# Mutations in an antibody Fv modelled against a tail assembly chaperone

The starting design was an antibody Fv, modelled on a largely helical face of a tail assembly chaperone from Microbacteriaceae.

Target: MATRATKPAPAFTDADFDNWTEDDEDKAIAALAPDVKHIIVEKKFVGRFEDGVIVQLPLNITLDDLDALSESTENPVEQVKSMLRTIGGEDAVREFSAHNFTETLAMTTRFFDVFQRVAGAKLPES

Starting design: VH: EVQLVESGGGLVQPGGSLRLSCAASGYTYTLPFSNWVRQAPGKGLEWMGWINTHSGRTIYADSVKGRFTFSLDTSKSTAYLQMNSLRAEDTAVYYCARSFLYHYFQYWGQGTLVTVSS VL: DIQMTQSPSSLSASVGDRVTITCKASQNVLVFLAWYQQKPGKAPKALIYSASSLQSGVPYRFSGSGSGTDFTLTISSLQPEDFATYYCQQYFSRRLTFGQGTKVEIK

A model of the two together, with the target as the first chain:
């Protein structure tokens, strides 16, 4: 005699919430760590998101470019968007911004770490 | 290696004026923002503002706007802090620090003491 | 301006203790937060940037965590040379601000 399916299982149960431990939370958070990578090619920072999308940021901006960034932007995220625009236009900015926030923040952090080291490297005086 | 050396500190009476210097050496081309940070005796750090060493543009913290002026020697990596109408509460060690943009400061001078007292 | 508030103002701890210092921002600063160490008579020294990235040459017992408004500096096993005052600083805004500092004294 066939039994009738009653309903789909709920997506979440009370036990899912009630049994959640600090260890469960730590493991879950660690698994969400963004896996973004970068390389340096010629005078560009080339970043790869987890989905394989590539973004490019210049490492050889002029002093006029630095001045424009400092005068036109209020924060580091807007600085990255402005730099993305110089190579890939608004399409690059939109692509970058469409990614998960944790990934875009990790990419921003990687870029500024590299850029800071380039800025501290030996460069010709002008 | 970037090195920063402050000078010009000393004893000055209230209402007086004093000019501090920050001489930079090494590759400062990519660290265009010269920042001033002060620390009163036994107190914390207070950012005072920056000058963009390329353009001469400035941002001042509200606490110093109007009495203090940043300027540059155009032929050298020297930034100046002109302090006017000094008050006892301006007594502090004055540091200069360099940054790429308005980022954190990896390069600091050793500081120069300004004492404002009768 | 963005206000940065540190806790505690001071603490005493023994060599080998785990020390935790917190910093709260009045507005979201994402991860654009640095930690500095300052010893008496010396200029500040950067320890942590981007909330959790360790400066070159800084011992691994130092770590930073947090994002948004709540940040933590941890010293996993306090050493005698860690006697200093610690400051957080946000650099999300071009108008930079420091926390008031946390003095760490070794017993």
């Amino acid at each position: 005699m066939a039994t009738r399916a009653t309903k789909p299982a709920p997506a979440f149960t009370d036990a899912d919430f009630d049994n959640w431990t600090e260890d469960d939370e730590d493991k879950a958070i660690a698994a969400l760590a963004p896996d973004v990578k970068h390389i340096i090619v010629e005078k560009k920072f080339v970043g790869r998101f987890e989905d394989g999308v590539i973004v490019q940021l210049p490492l050889n901006i002029t002093l006029d470019d630095l001045d424009a960034l400092s005068e036109s932007t209020e924060n580091p995220v807007e600085q990255v968007k402005s730099m993305l625009r110089t190579i890939g236009g608004e399409d690059a900015v939109r692509e970058f911004s469409a990614h998960n926030f944790t990934e875009t923040l990790a990419m921003t952090t990687r870029f500024f770490d590299v850029f800071q080291r380039v800025a501290g490297a030996k460069l010709p005086e002008s | 290696e970037v090195q920063l050396v402050e000078s010009g500190g000393g004893l000055v009476q209230p209402g007086g004026s004093l000019r501090l210097s920050c001489a930079a050496s090494g590759y400062t081309y990519t660290l265009p923002f010269s920042n001033w940070v002060r620390q009163a005796p036994g107190k914390g750090l207070e950012w005072m503002g920056w000058i963009n060493t390329h353009s001469g543009r400035t941002i001042y913290a509200d606490s110093v706007k109007g009495r203090f002026t940043f300027s540059l020697d155009t032929s050298k990596s020297t930034a100046y802090l002109q302090m006017n109408s000094l008050r006892a509460e301006d007594t502090a060690v004055y540091y200069c620090a360099r940054s790429f943009l308005y980022h954190y400061f990896q390069y600091w001078g050793q500081g120069t003491l300004v004492t404002v007292s009768s | 301006d963005i206000q940065m508030t540190q806790s505690p103002s001071s603490l005493s701890a023994s060599v080998g203790d785990r020390v935790t210092i917190t910093c709260k921002a009045s507005q979201n600063v994402l991860v654009f937060l640095a930690w500095y160490q300052q010893k008496p008579g010396k200029a500040p020294k950067a320890l942590i940037y981007s909330a959790s990235s360790l400066q070159s040459g800084v011992p691994y017992r130092f770590s930073g965590s947090g994002s948004g408004t709540d940040f933590t500096l941890t010293i996993s096993s306090l050493q005698p040379e860690d006697f200093a005052t610690y400051y957080c600083q946000q650099y999300f805004s071009r108008r930079l601000t420091f926390g008031q500092g946390t003095k760490v004294e070794i017993k």

Numbering is sequential along each chain; binder residues are marked VH or VL, and all others belong to the target. All structures were predicted, and the binding outcomes were computed from them, not measured.

CDR-H1 and CDR-H2 lay along the helix spanning Leu63 to Glu71. CDR-H3 reached between that helix and the one bearing Phe112, Phe115 and Gln116, while VL covered Glu74 to Val77 and the surface around Leu105. This design was the first baseline, the best so far, on which candidates were built and against which they were compared.

## VH Tyr29 to Ser and Tyr104 to Phe

VH Tyr29 packed against Leu63, and VH Tyr104 hydrogen-bonded to Gln116. With Ser and Phe in their places, predicted affinity was essentially unchanged. VH Ser29 only grazed Leu63 and VH Phe104 made no stable contact, suggesting that neither original interaction was essential.

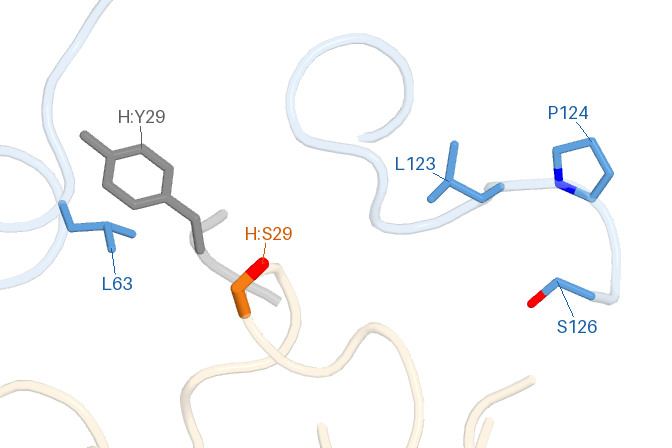
VH Tyr29 to Ser near Leu63, with the old side chain gray, the new one orange and target residues blue. These views use one predicted model apiece and draw its polar contacts as dashes; the text follows the consensus of the predictions, so the two can differ.

## VL Arg94 to Tyr

This mutation replaced an arginine that formed a salt bridge with Glu74. Predicted affinity stayed level. The pose shifted and VL Tyr94 packed on Thr73, perhaps offsetting the lost charge pair.

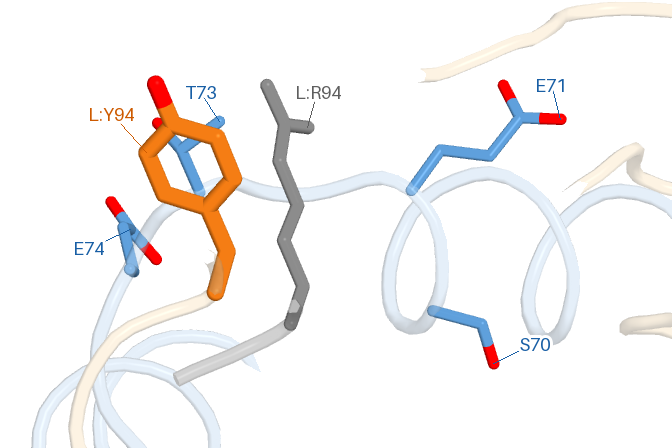
VL Arg94 to Tyr beside Thr73 and Glu74.

## VH Arg57 to His, Phe100 to Val and Gln106 to Ser

VH Arg57 formed a salt bridge with Glu71, VH Phe100 lay against Leu66 and Phe115, and VH Gln106 brushed Gln116. Mutating all three left predicted affinity about the same. VH His57 still packed on Glu71, and VH Ser106 had no steady partner. VH Val100 met Phe115 and Ala119, which may have preserved enough hydrophobic contact.

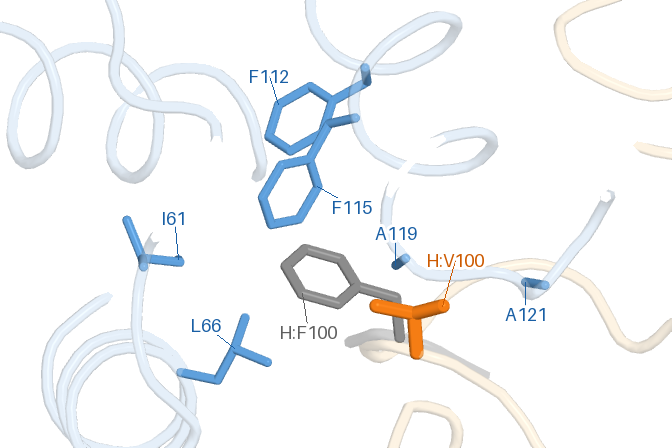
VH Phe100 to Val among Leu66, Phe112, Phe115 and Ala119.

## VL Tyr49 to Phe

VL Tyr49, a framework residue, hydrogen-bonded to Asp113. Removing its hydroxyl had no appreciable effect on predicted affinity. VL Phe49 made little contact, but VH Asn52 and VH Ser55 gained hydrogen bonds to Glu71, possibly compensating.

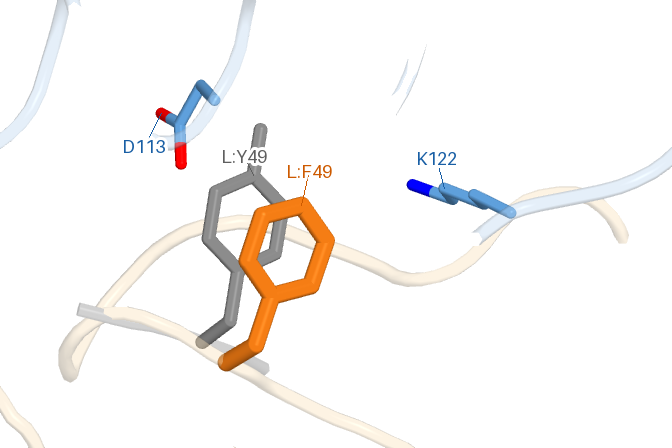
VL Tyr49 to Phe next to Asp113.

## VH Phe100 to Trp, Tyr102 to Phe and Tyr104 to Ala

In CDR-H3, VH Phe100 touched Leu66 and Phe115, VH Tyr102 hydrogen-bonded to Thr73 and Gln79, and VH Tyr104 to Gln116. The candidate matched the baseline in predicted affinity. VH Trp100 additionally reached Ala119, VH Phe102 packed on Asn75, Pro76 and Gln79, and VH Ala104 lost contact. Added packing may have balanced the missing hydrogen bonds.

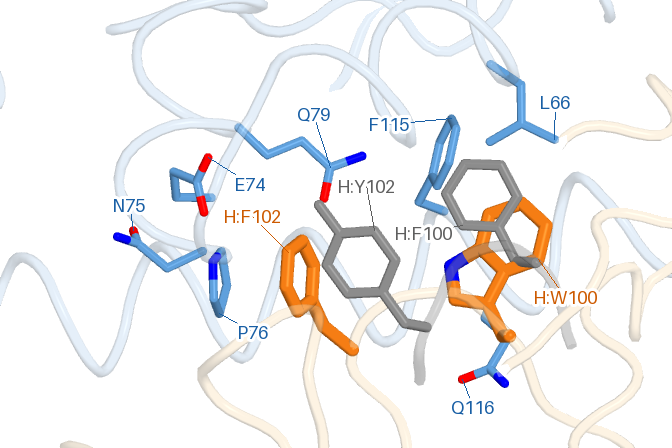
VH Tyr102 to Phe and Phe100 to Trp, with Leu66, Pro76, Gln79 and Phe115.

## VH Tyr29 to Arg and VL Ser93 to Gly

VH Tyr29 rested on Leu63, whereas VL Ser93 only skimmed Glu74. Predicted affinity again held steady. Both replacements made marginal contact with the same partners, consistent with peripheral positions.

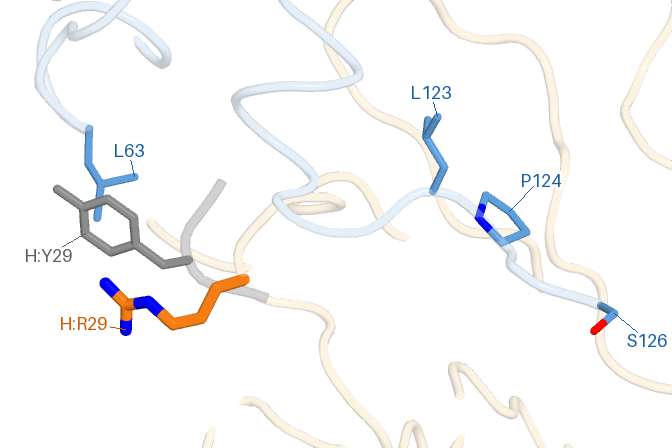
VH Tyr29 to Arg near Leu63 and Leu123.

## VL Phe92 to Tyr and Arg94 to Tyr

In CDR-L3, VL Phe92 packed on Asn75 and VL Arg94 paired with Glu74. Two tyrosines gave higher predicted affinity, and this candidate became the baseline. VL Tyr92 stayed on Asn75 and VL Tyr94 packed on Thr73. VH Asn52 and VH Ser55 bonded to Glu71, and VH Leu101 reached Phe112.

Since VL Tyr94 alone had been neutral, the gain presumably required VL Tyr92, alone or in combination. Its hydroxyl suits a polar neighbour such as Asn75.

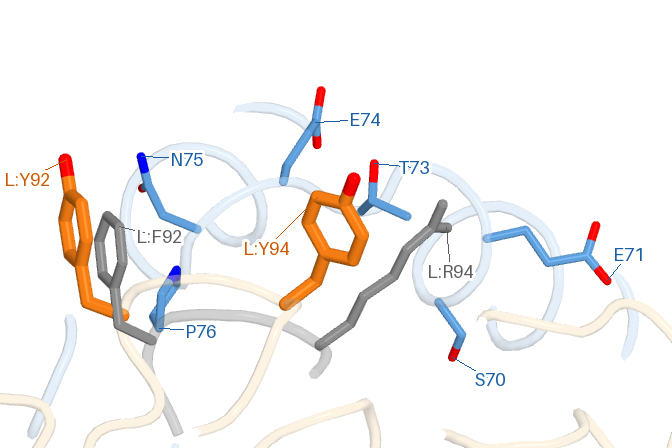
VL Phe92 to Tyr and Arg94 to Tyr along Thr73, Glu74 and Asn75.

## VH Leu101 to Glu, Tyr102 to Phe and Tyr104 to Phe

VH Leu101 sat against Leu69, Ser70 and Phe112. VH Tyr102 hydrogen-bonded to the backbone from Thr73 to Asn75, and VH Tyr104 to Gln116. Predicted affinity was far lower after the triple mutation, and the complex could not be modelled reliably.

Each phenylalanine had been tolerated in an earlier combination, so the likeliest cause was the glutamate, whose charge would be costly to bury beside Leu69 and Phe112. It was not tested alone.

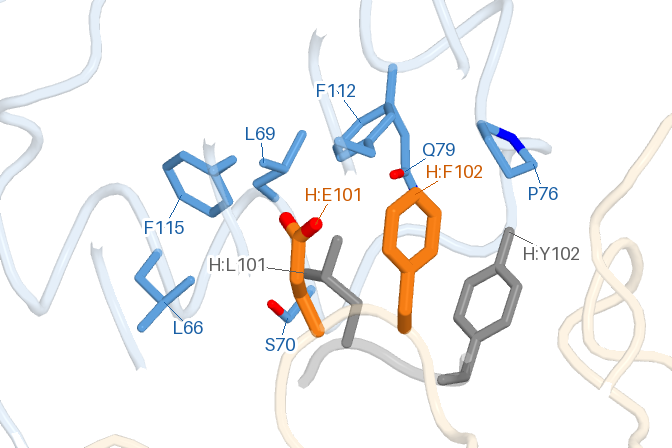
VH Leu101 to Glu and Tyr102 to Phe, with Leu69, Ser70, Gln79 and Phe112.

## VH Phe33 to Tyr

VH Phe33, in CDR-H1, packed on Ser70. Adding a hydroxyl lowered predicted affinity. VH Tyr33 kept the packing and gained a hydrogen bond to Ser70, so the contacts did not explain the loss. The bond may not have repaid the cost of stripping water from the hydroxyl.

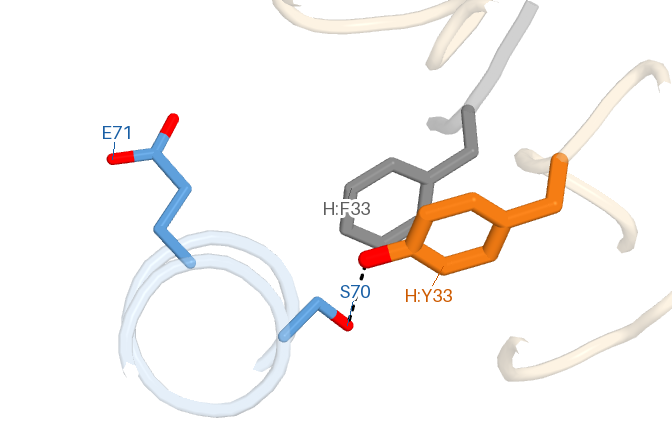
VH Phe33 to Tyr beside Ser70 and Glu71.

## VH Pro32 to Phe

VH Pro32 made only glancing contact with Leu66, Asp67 and Ser70. With phenylalanine there, predicted affinity was far higher, and the mutation was carried forward. The ring lay on Ala119 and Gly120, small residues that leave room for a flat side chain. VH Leu31 also engaged Leu63 and Ala119, while VH Thr30 released Ala119. This rearranged hydrophobic packing probably supplied the gain.

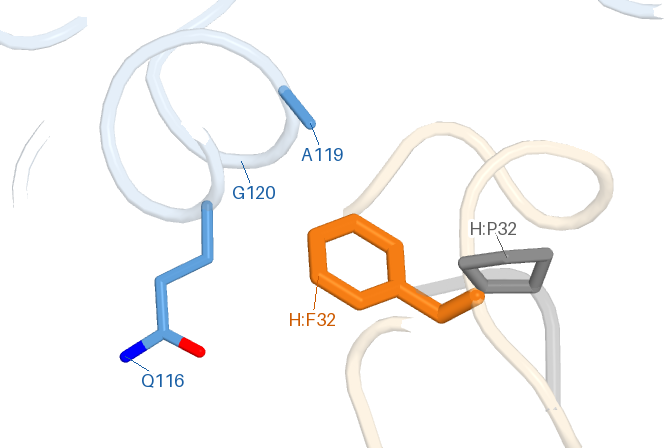
VH Pro32 to Phe near Ala119 and Gly120, with the old binder laid onto the new pose.

## VH Phe32 to Leu and Phe100 to Met

VH Phe32 covered Ala119 and Gly120, and VH Phe100 touched Leu66, Phe112, Phe115, Gln116 and Ala119. Exchanging both rings for aliphatic side chains made predicted affinity much lower. VH Leu32 packed on Leu66 instead, VH Met100 kept only Phe112 and Phe115, and VH Leu31 lost its contacts. Reduced packing around Ala119 was a plausible cause, though the two mutations were not separated.

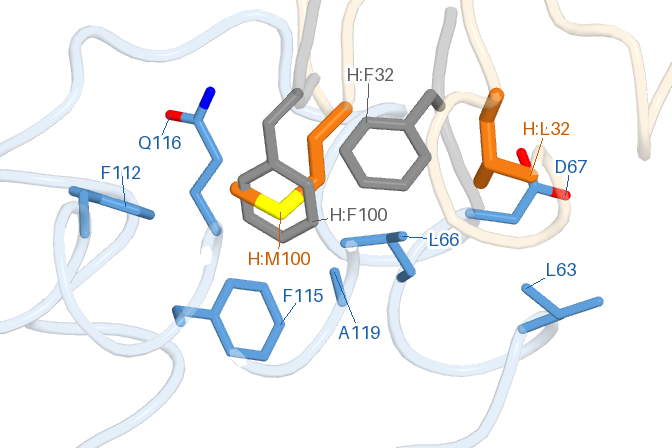
VH Phe100 to Met and Phe32 to Leu, with Leu66, Phe112, Phe115 and Ala119.

## VH Phe32 to Asn

Here the ring on Ala119 and Gly120 was replaced by a small amide. Predicted affinity fell far below the baseline. The pose shifted, VH Asn32 hydrogen-bonded to Ser70, and VH Thr30 returned to Ala119. These contacts apparently did not make up for the packing lost by the ring and by VH Leu31.

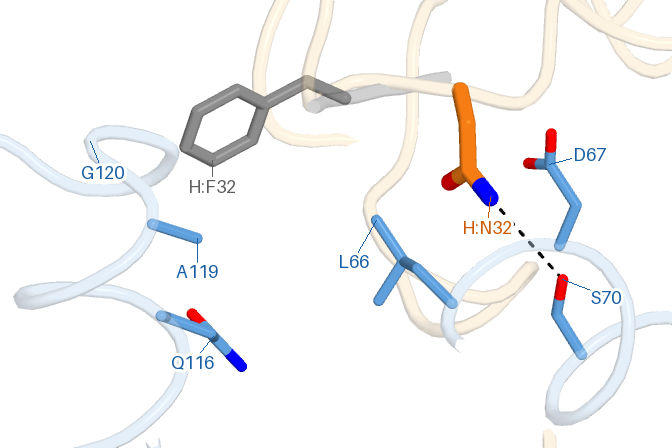
VH Phe32 to Asn, with Asp67, Ser70, Ala119 and Gly120.

## VH Phe32 to Asn, VH Phe33 to Leu and VL Tyr92 to Phe

VH Phe32 lay on Ala119 and Gly120, VH Phe33 on Ser70, and VL Tyr92 packed on and hydrogen-bonded to Asn75. Together, the three mutations produced higher predicted affinity and a new baseline.

In a shifted pose, VH Asn32 packed on Leu66 and hydrogen-bonded to both Asp67 and Ser70. VH Leu33 retained Ser70, VL Phe92 retained Asn75, and VH Trp50 gained Glu71. The asparagine's effect thus depended on the accompanying mutations. The smaller leucine may have let it settle against the helix, but a contribution from VL Phe92 could not be excluded.

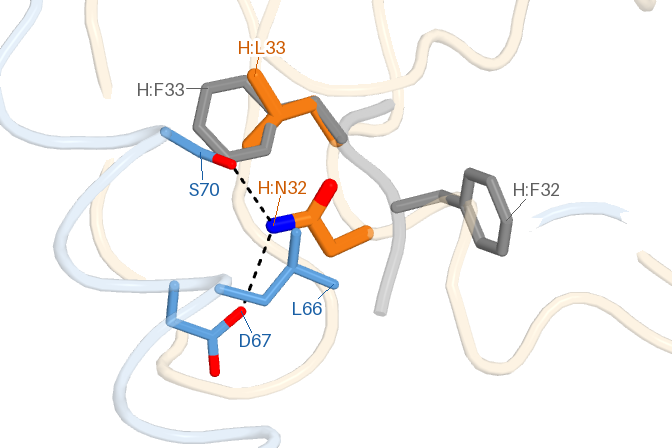
VH Phe32 to Asn and Phe33 to Leu by Leu66, Asp67 and Ser70, with the old binder laid onto the new pose.

## VH Leu33 to Asp and VL Phe32 to Trp

VH Leu33 packed on Ser70, and VL Phe32 on Pro76, Val77, Leu105 and Thr108. This pair of mutations left predicted affinity lower. VL Trp32 kept the same partners. VH Asp33 hydrogen-bonded to Ser70, but VH Asn32 lost its contacts with Leu66, Asp67 and Ser70. That pointed to the aspartate, a negative charge near an acidic helix, without isolating it.

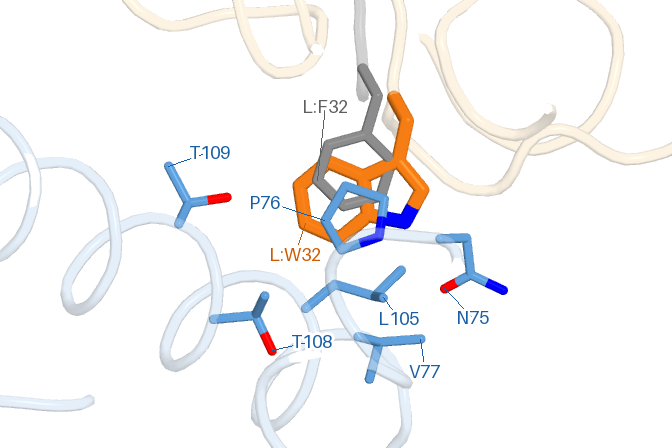
VL Phe32 to Trp against Pro76, Val77, Leu105 and Thr108.

## The best design and what the predictions favored

The best design differed from the start by VH Pro32 to Asn, VH Phe33 to Leu and VL Arg94 to Tyr. Its predicted affinity was far higher, and its interface was modelled with confidence.

Final design: VH: EVQLVESGGGLVQPGGSLRLSCAASGYTYTLNLSNWVRQAPGKGLEWMGWINTHSGRTIYADSVKGRFTFSLDTSKSTAYLQMNSLRAEDTAVYYCARSFLYHYFQYWGQGTLVTVSS VL: DIQMTQSPSSLSASVGDRVTITCKASQNVLVFLAWYQQKPGKAPKALIYSASSLQSGVPYRFSGSGSGTDFTLTISSLQPEDFATYYCQQYFSYRLTFGQGTKVEIK

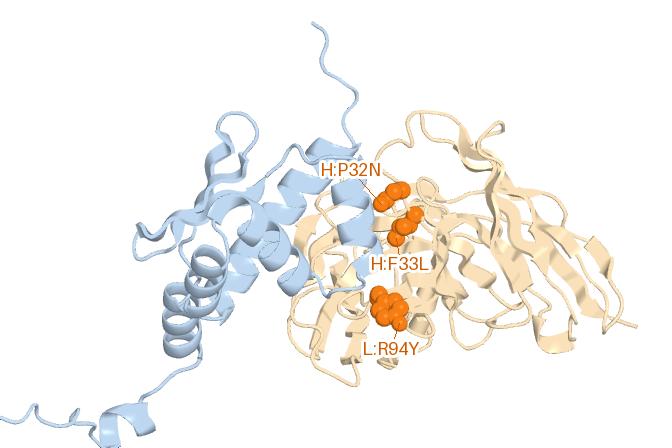
The final complex, with the target pale blue, the binder pale orange and side chains that differ from the start as orange spheres.

The predictions favored a hydrophobic centre, with VH Phe100 on Leu66, Phe115 and Ala119, VH Leu101 on Leu69 and Phe112, and an aromatic VL residue 32 on Pro76, Val77 and Leu105. Around it, VH Asn52, His54 and Ser55 supplied hydrogen bonds to Asp67 and Glu71, and aromatic rings at VL 92 and 94 covered Asn75 and Thr73. VH 29, VH 104, VL 49 and the original salt bridges appeared more forgiving.

The clearest gains involved VH 32, either as phenylalanine on Ala119 and Gly120 or as asparagine bonded to Asp67 and Ser70. The latter was favored only alongside VH Leu33 and VL Phe92, so these positions are best judged together. VH 33 fared best with a nonpolar side chain. The predictions argued against polar groups there, even ones that bond to Ser70, against removing the VH Phe32 ring on its own, and probably against burying a charge at VH 101.